Side-chain choices in a minibinder against an IS200-like transposase domain

A phenylalanine on a beta strand was the landmark of this site, offering an aromatic surface among several nonpolar neighbors. It belonged to the target, a bacterial transposase IS200-like domain-containing protein.

Target sequence: MGRYPRIEYNGGMYHVISRGNNREHILKESSDKQYFIDQVKEFKNPFGLKIFGYVLMDNHYHFLLQTTNKPLHTIMHQLNNRYSKYFNKKYLRSGHVFEGRYKAILVLDERYLLKT

Starting minibinder, 65 residues: QSILKKELKRKIKKLKKLKEELKKKGVKGFMKFLPEGVSSKFMTKAMIRFVDSQIKDLEEELKNQ

Folding the sequences together gives this model.
């Protein structure tokens, strides 16, 4: 059964994962991870983004998050674009950094929790 | 109090009870599977933070009624 990122439903917690193209290391150094997180923090207030946990690996990342204002695809587009520009400039690359579309899975539905 | 205020209080009470259950039992009482690369401890902390966030939002809404 296929999952698709339908994140226009507010009130749920989603697990979001994105990975480097061809399993490439895209968060190579501590400074790369720090830059990435700093960009995510800039989106919290303008986009109504709430973060409940994250894991940054060398070749992929996970977020546990809720969106309230902007669609997740808009947030992810801007985030991955900013990081791709940083990464390509730093490591003298061009082209895509991230493999295709990110994955987003509904983990916890606030409406379900309050039903009973 | 209005019907809306009573419903907000009921929701807050339910969420506080859920938070206590998460603290006692972790996510294994609530989820059959964990996402790949996510530990039970990590997911439990994230779920507690989520429930706390919902409680805070409802408490603020209640104050504005």
């Amino acid at each position: 059964m296929g999952r698709y990122p339908r994140i226009e439903y507010n009130g749920g917690m989603y697990h979001v994962i994105s990975r480097g193209n061809n399993r490439e290391h895209i968060l190579k150094e501590s400074s790369d991870k720090q830059y990435f997180i700093d960009q995510v923090k800039e989106f919290k207030n303008p986009f109504g983004l709430k973060i409940f946990g994250y894991v940054l690996m060398d070749n992929h990342y996970h977020f546990l998050l809720q969106t309230t204002n902007k669609p997740l695809h808009t947030i992810m587009h801007q985030l991955n674009n900013r990081y791709s520009k940083y990464f390509n400039k730093k490591y003298l690359r061009s082209g895509h950094v991230f493999e295709g579309r990110y994955k987003a899975i509904l983990v916890l539905d606030e409406r379900y929790l309050l039903k009973t | 109090q209005s019907i809306l205020k009573k419903e907000l209080k009921r929701k807050i009470k339910k969420l506080k009870k859920l938070k206590e259950e998460l603290k006692k039992k972790g996510v294994k009482g609530f989820m059959k599977f964990l996402p790949e690369g996510v530990s039970s401890k990590f997911m439990t902390k994230a779920m507690i933070r989520f429930v706390d966030s919902q409680i805070k939002d409802l408490e603020e809404e209640l104050k504005n009624q």

Every structure and every verdict on binding below came from computation, and none from experiment.

In the starting model, the binder's second helix lay across target Phe52, Leu64 and Leu108. Its first helix met target Leu113 and Leu114, and the connecting loop covered target His15 and Val107. Each trial made substitutions in the best binder so far, called the reference.

Trial 1, Ala46Phe/Arg49Gln/Phe50Leu, ranked far lower than the starting design. All three second-helix residues had touched target Phe52, with Arg49 hydrogen bonding to its backbone and Phe50 also reaching target Met13 and Leu108. The variant could not be placed reliably. Crowding at position 46 or lost contacts at 49 and 50 were possible causes, but the trial did not separate them.

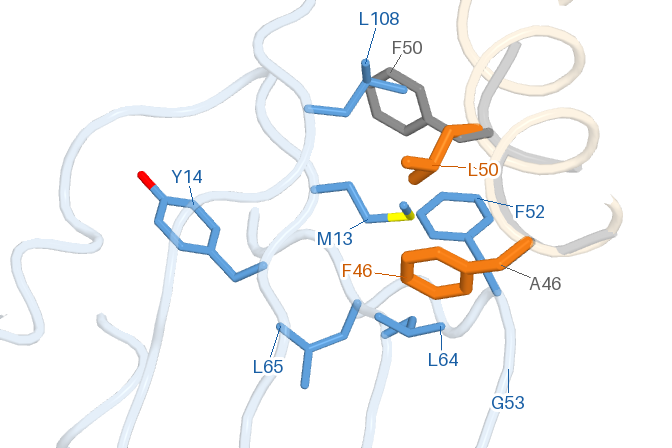
Phe50Leu and Ala46Phe laid onto the earlier pose near target Met13, Phe52 and Leu64, with old side chains gray, new ones orange and target residues blue. Throughout, dashed lines are the polar contacts of just the one model drawn; some don't hold up in repeat predictions, and the text doesn't count them.

In trial 2, Leu18Ile was favored by the calculation and became the reference. Both isomers rested against target Leu113 from the first helix, while binder Lys14 gained contact with target Leu114. Branching nearer the backbone may have adjusted how the helix sat.

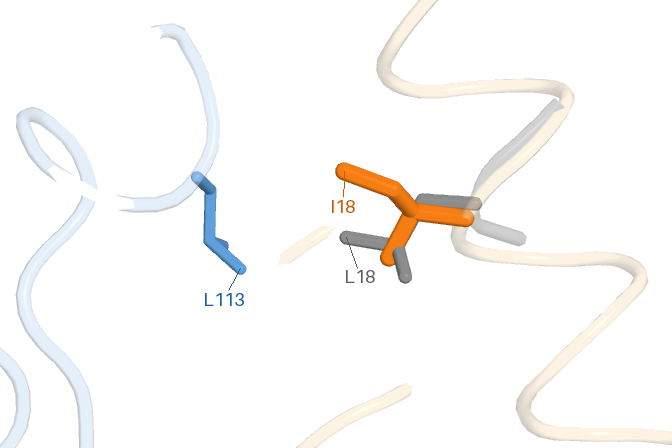
Leu18Ile beside target Leu113.

Ser53Gln, in trial 3, was inferior by the score. This second-helix serine had hydrogen bonded to target Lys50 while touching target Phe52. Glutamine kept the ring contact but lost the bond, perhaps because its polar group extended too far.

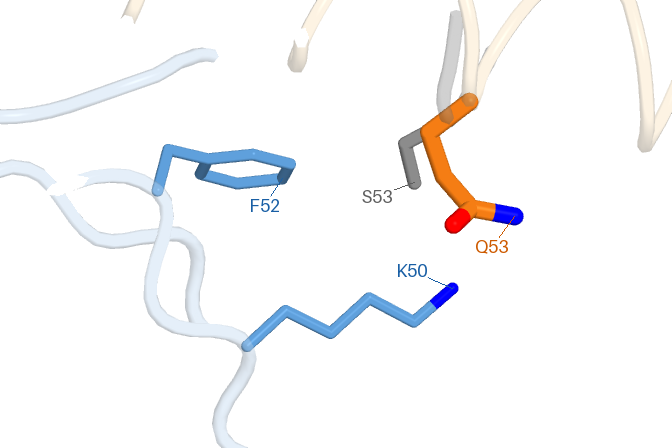
Ser53Gln with target Lys50 and Phe52.

Trial 4 introduced Pro35Ser, which was predicted to be very harmful. The loop proline had lain against target His15, and with serine no dependable binding arrangement emerged. Proline both restricts the backbone and supplies a nonpolar ring, and either loss could have mattered.

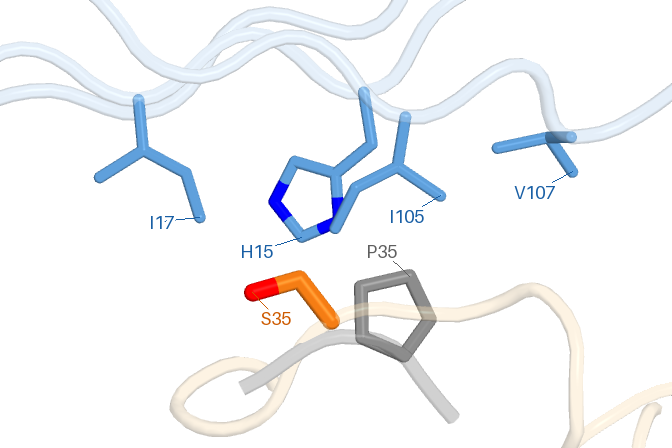
Pro35Ser near target His15 and Val107.

Ala46Ile underperformed badly in silico in trial 5. The alanine methyl had fitted against target Phe52 and Leu64, whereas the variant's position on the target was uncertain. The second helix probably lay too close to the strands here to admit a branched side chain.

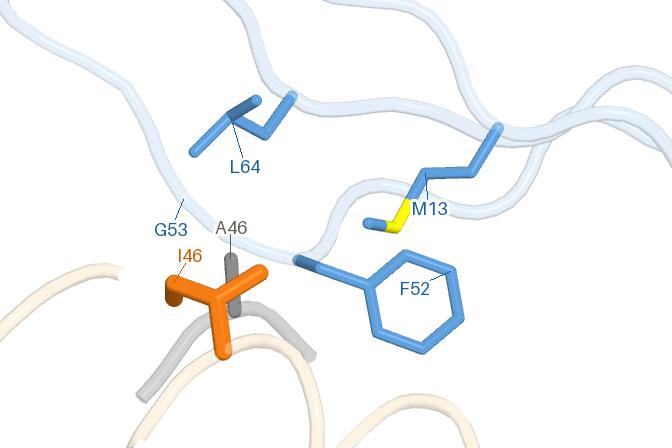
Ala46Ile among target Met13, Phe52, Gly53 and Leu64.

The calculation strongly disfavored Lys14Trp in trial 6. From the first helix, the lysine had leaned on target Leu114 and hydrogen bonded to the backbone of target Leu113 and Lys115. Tryptophan gave no trustworthy complex, suggesting that a rigid ring could not replace a flexible chain tipped with an amine.

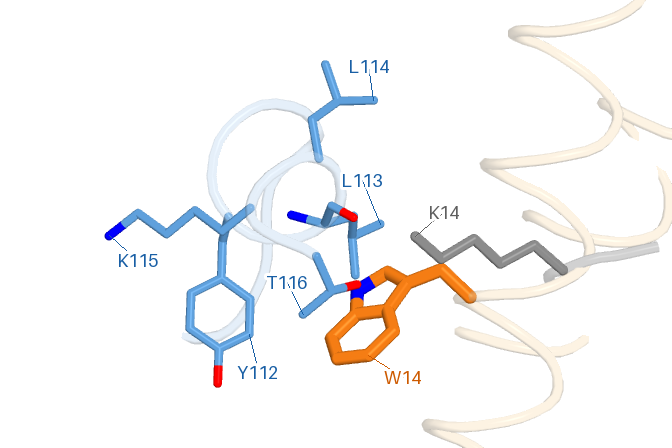
Lys14Trp near target Leu113, Leu114 and Lys115.

Trial 7, Met47Gln, ranked far below the reference. This second-helix methionine had contacted target Leu108, and the variant had no well-defined placement. Glutamine is similar in length, so the likely difficulty was a polar amide in nonpolar surroundings.

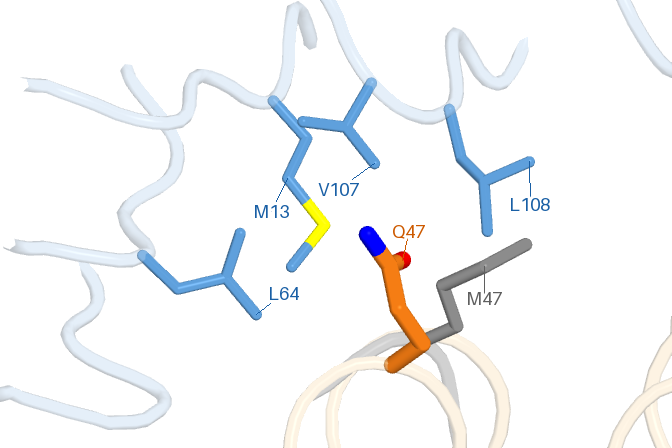
Met47Gln near target Leu64, Val107 and Leu108.

Met47Asn, in trial 8, was also far inferior by the score. Again, no reliable model preserved the contact with target Leu108. Poor results from amides of different lengths strengthened the inference that this position needed hydrophobic character.

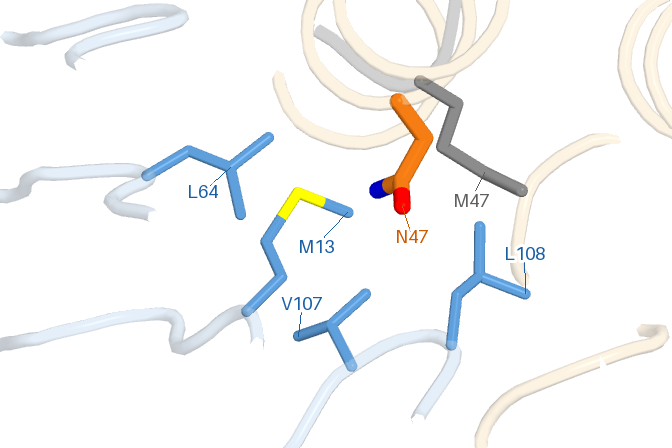
Met47Asn near target Leu64, Val107 and Leu108.

Trial 9 combined Arg10Asn/Gly37Asp/Phe50Leu and ranked lower. Asn10 gave up a marginal first-helix contact with target Leu114, while Asp37 in the loop formed a hydrogen bond to target His60. Leu50 retained target Met13, Phe52 and Leu108 and added Leu64, but no longer reached Gly12, Gln66 or Glu110. The binder shifted, gaining loop contacts with target His62 and losing first-helix contacts with target Leu114 and Lys115. Removing the broad aromatic ring may have contributed, although that substitution was not isolated.

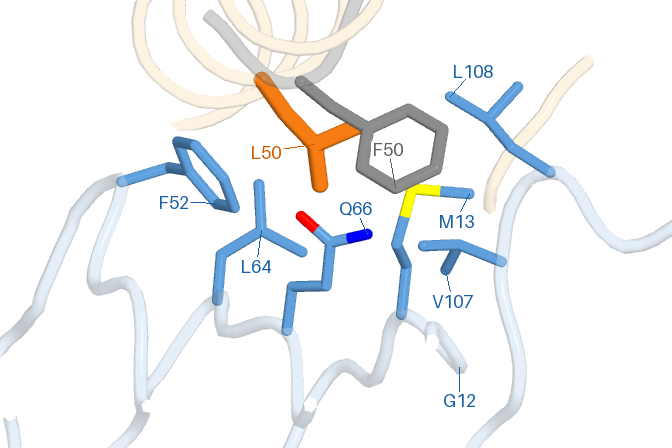
Phe50Leu among target Met13, Phe52, Leu64 and Leu108.

In trial 10, Ala46Trp/Ser53Trp/Gln54Asp was heavily disfavored. Binder Ala46 and Ser53 had sat against target Phe52, and Gln54 against target Glu110. The variant could not be positioned with confidence. Large rings at close-fitting positions and an acid facing another acid were both plausible liabilities.

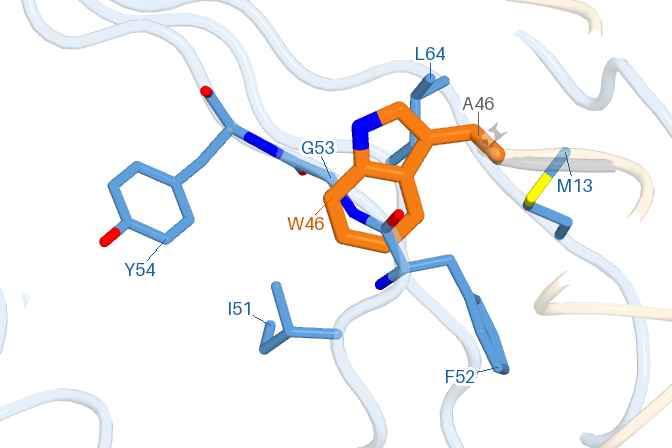
Ala46Trp laid onto the earlier pose near target Met13, Phe52 and Leu64.

Gln54Arg outperformed the reference in silico in trial 11 and was carried forward. Arginine maintained this second-helix position's packing against target Glu110 and added a salt bridge to it. Charge complementarity was the simplest explanation.

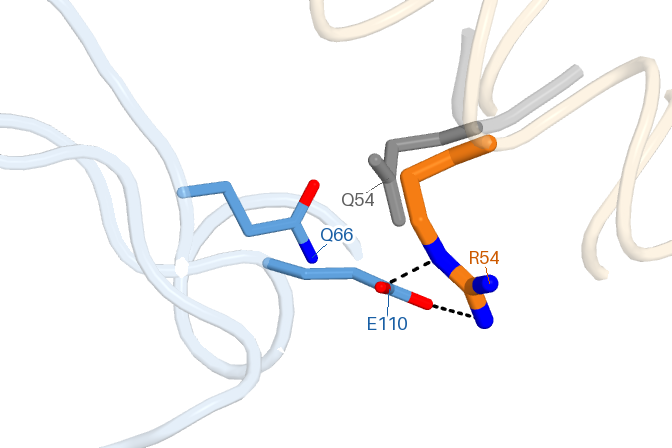
Gln54Arg with target Gln66 and Glu110.

Trial 12, Phe42Leu, was superior by the score and became the reference. On the second helix, phenylalanine had covered target Gly53, Tyr54, Val55 and Leu64, of which leucine kept only Gly53 and Leu64. The contacts did not explain the gain.

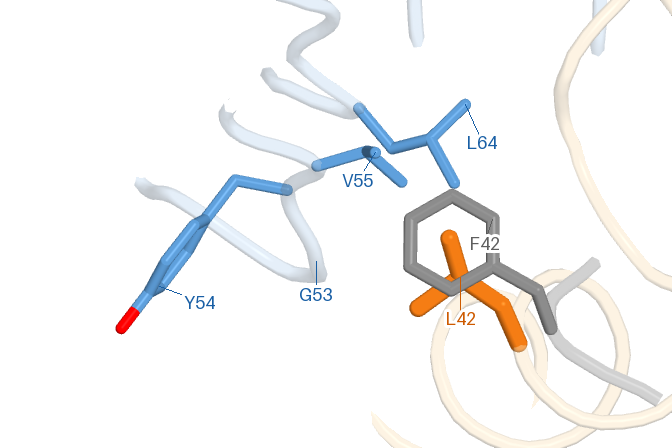
Phe42Leu beside target Gly53, Tyr54, Val55 and Leu64.

Glu36Gln, in trial 13, was predicted to be harmless but brought no advantage and was not kept. Either loop residue only grazed target His15 and His62, so the charge apparently mattered little.

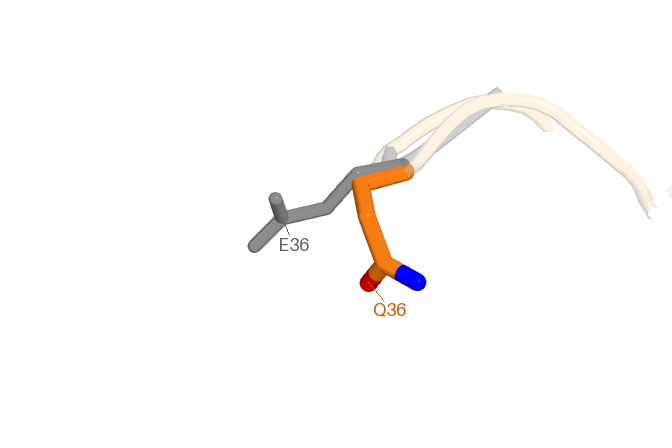
Glu36Gln, with no target residue near enough to draw.

In trial 14, Ile3Phe/Phe33Glu/Val38Ile ranked higher, and all three substitutions entered the reference. Position 3 in the first helix and position 33 in the loop had no lasting target contact before or after. Loop residue Val38 had touched target His15, and isoleucine extended this to His62 and Leu64, while binder Leu42 lost contact with target Gly53. The extra carbon may have filled space at the interface, but the other substitutions could also have helped indirectly.

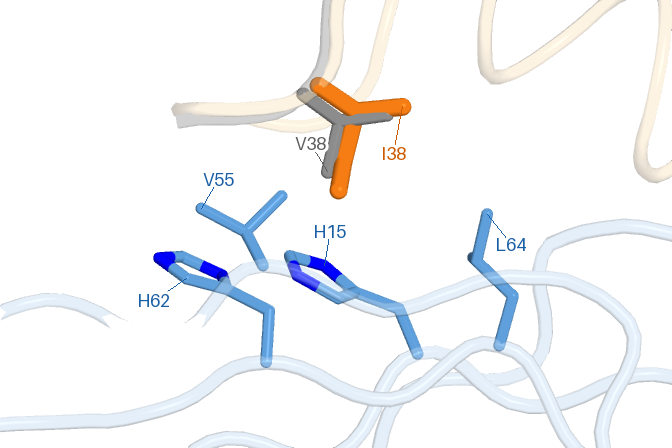
Val38Ile among target His15, Val55, His62 and Leu64.

Trial 15, Ile18Asn/Arg49Leu/Arg54Lys, ranked about level with the reference, which was retained. Asn18 exchanged packing on target Leu113 for a hydrogen bond to its backbone. Leu49 stayed against target Phe52 without the backbone bond, and Lys54 preserved the salt bridge to target Glu110. Elsewhere, binder Leu15 reached target Leu113, and binder Lys14 lost its bond to target Lys115. These positions seemed tolerant, though gains and losses may have canceled.

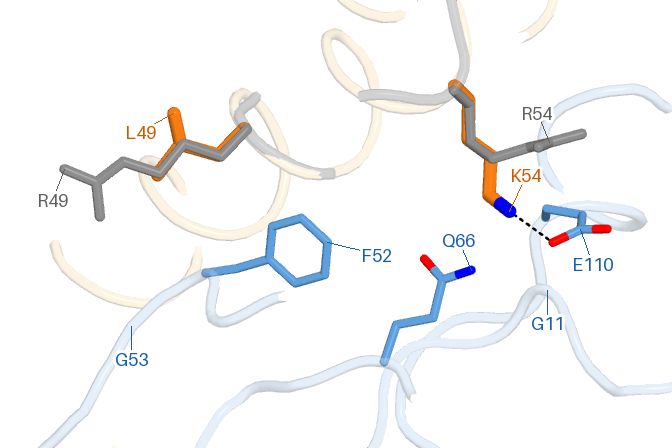
Arg54Lys and Arg49Leu near target Phe52 and Glu110.

Ile38Glu was predicted to be severely harmful in trial 16. Where isoleucine had nestled against target His15, His62 and Leu64, glutamate made no persistent contact. The binder moved, bringing its Met31 onto target His15 and Leu64 and taking its Ile18 and Phe30 off target Leu113. Burying a carboxylate in this patch was probably too costly.

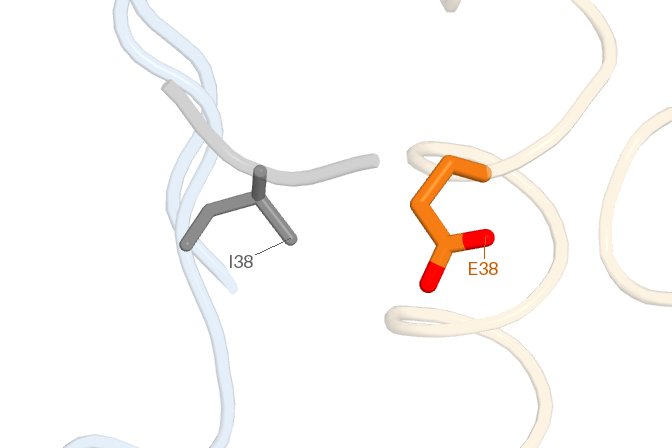
Ile38Glu with the old binder laid onto the new pose and no target residue near enough to draw.

With Lys11Arg, trial 17 was essentially neutral by the score, and the reference stood. Both first-helix residues lay along target Leu114, presumably through their similar aliphatic stems. Binder Lys14 switched its backbone partner from target Lys115 to Thr116 without evident benefit.

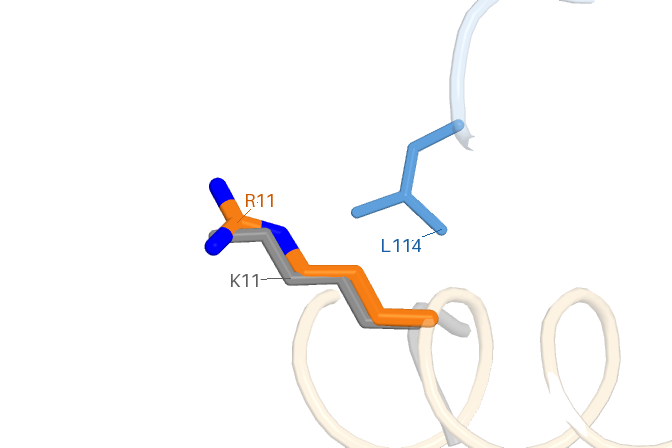
Lys11Arg beside target Leu114.

The best design was that of trial 14, carrying Ile3Phe/Leu18Ile/Phe33Glu/Val38Ile/Phe42Leu/Gln54Arg. It ranked far higher than the start, and its interface was predicted with confidence.

Final sequence: QSFLKKELKRKIKKLKKIKEELKKKGVKGFMKELPEGISSKLMTKAMIRFVDSRIKDLEEELKNQ

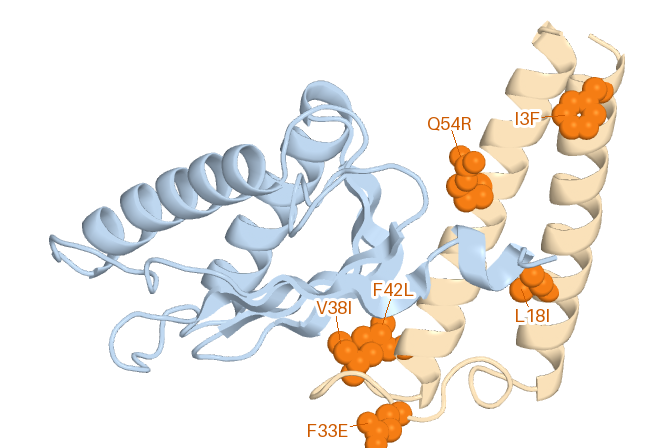
The whole final complex, with the target pale blue, the binder pale orange and side chains that differ from the start as orange spheres.

The predictions favored a second helix fitted closely over target Phe52, Leu64 and Leu108, with a small alanine at binder position 46 and a nonpolar methionine at 47. Leucine was preferred to phenylalanine at 42. Phenylalanine at 50 made broad contacts, although its replacement was tested only in combinations. Around this core, the favored polar pairings were binder Ser53 with target Lys50 and a positive side chain at 54 with target Glu110. Binder Asp57 also formed a salt bridge with target Lys50 but was never varied.

In the binder's loop, the calculations favored proline at 35 and a branched hydrophobic residue at 38, both against target His15. On the first helix, they favored lysine at 14, which reached the target backbone, and isoleucine over leucine at 18. Binder positions 11 and 36 accepted conservative changes. The predictions argued against added bulk at 46, a longer side chain at 53, amides at 47, serine at 35, tryptophan at 14 and a negative charge at 38.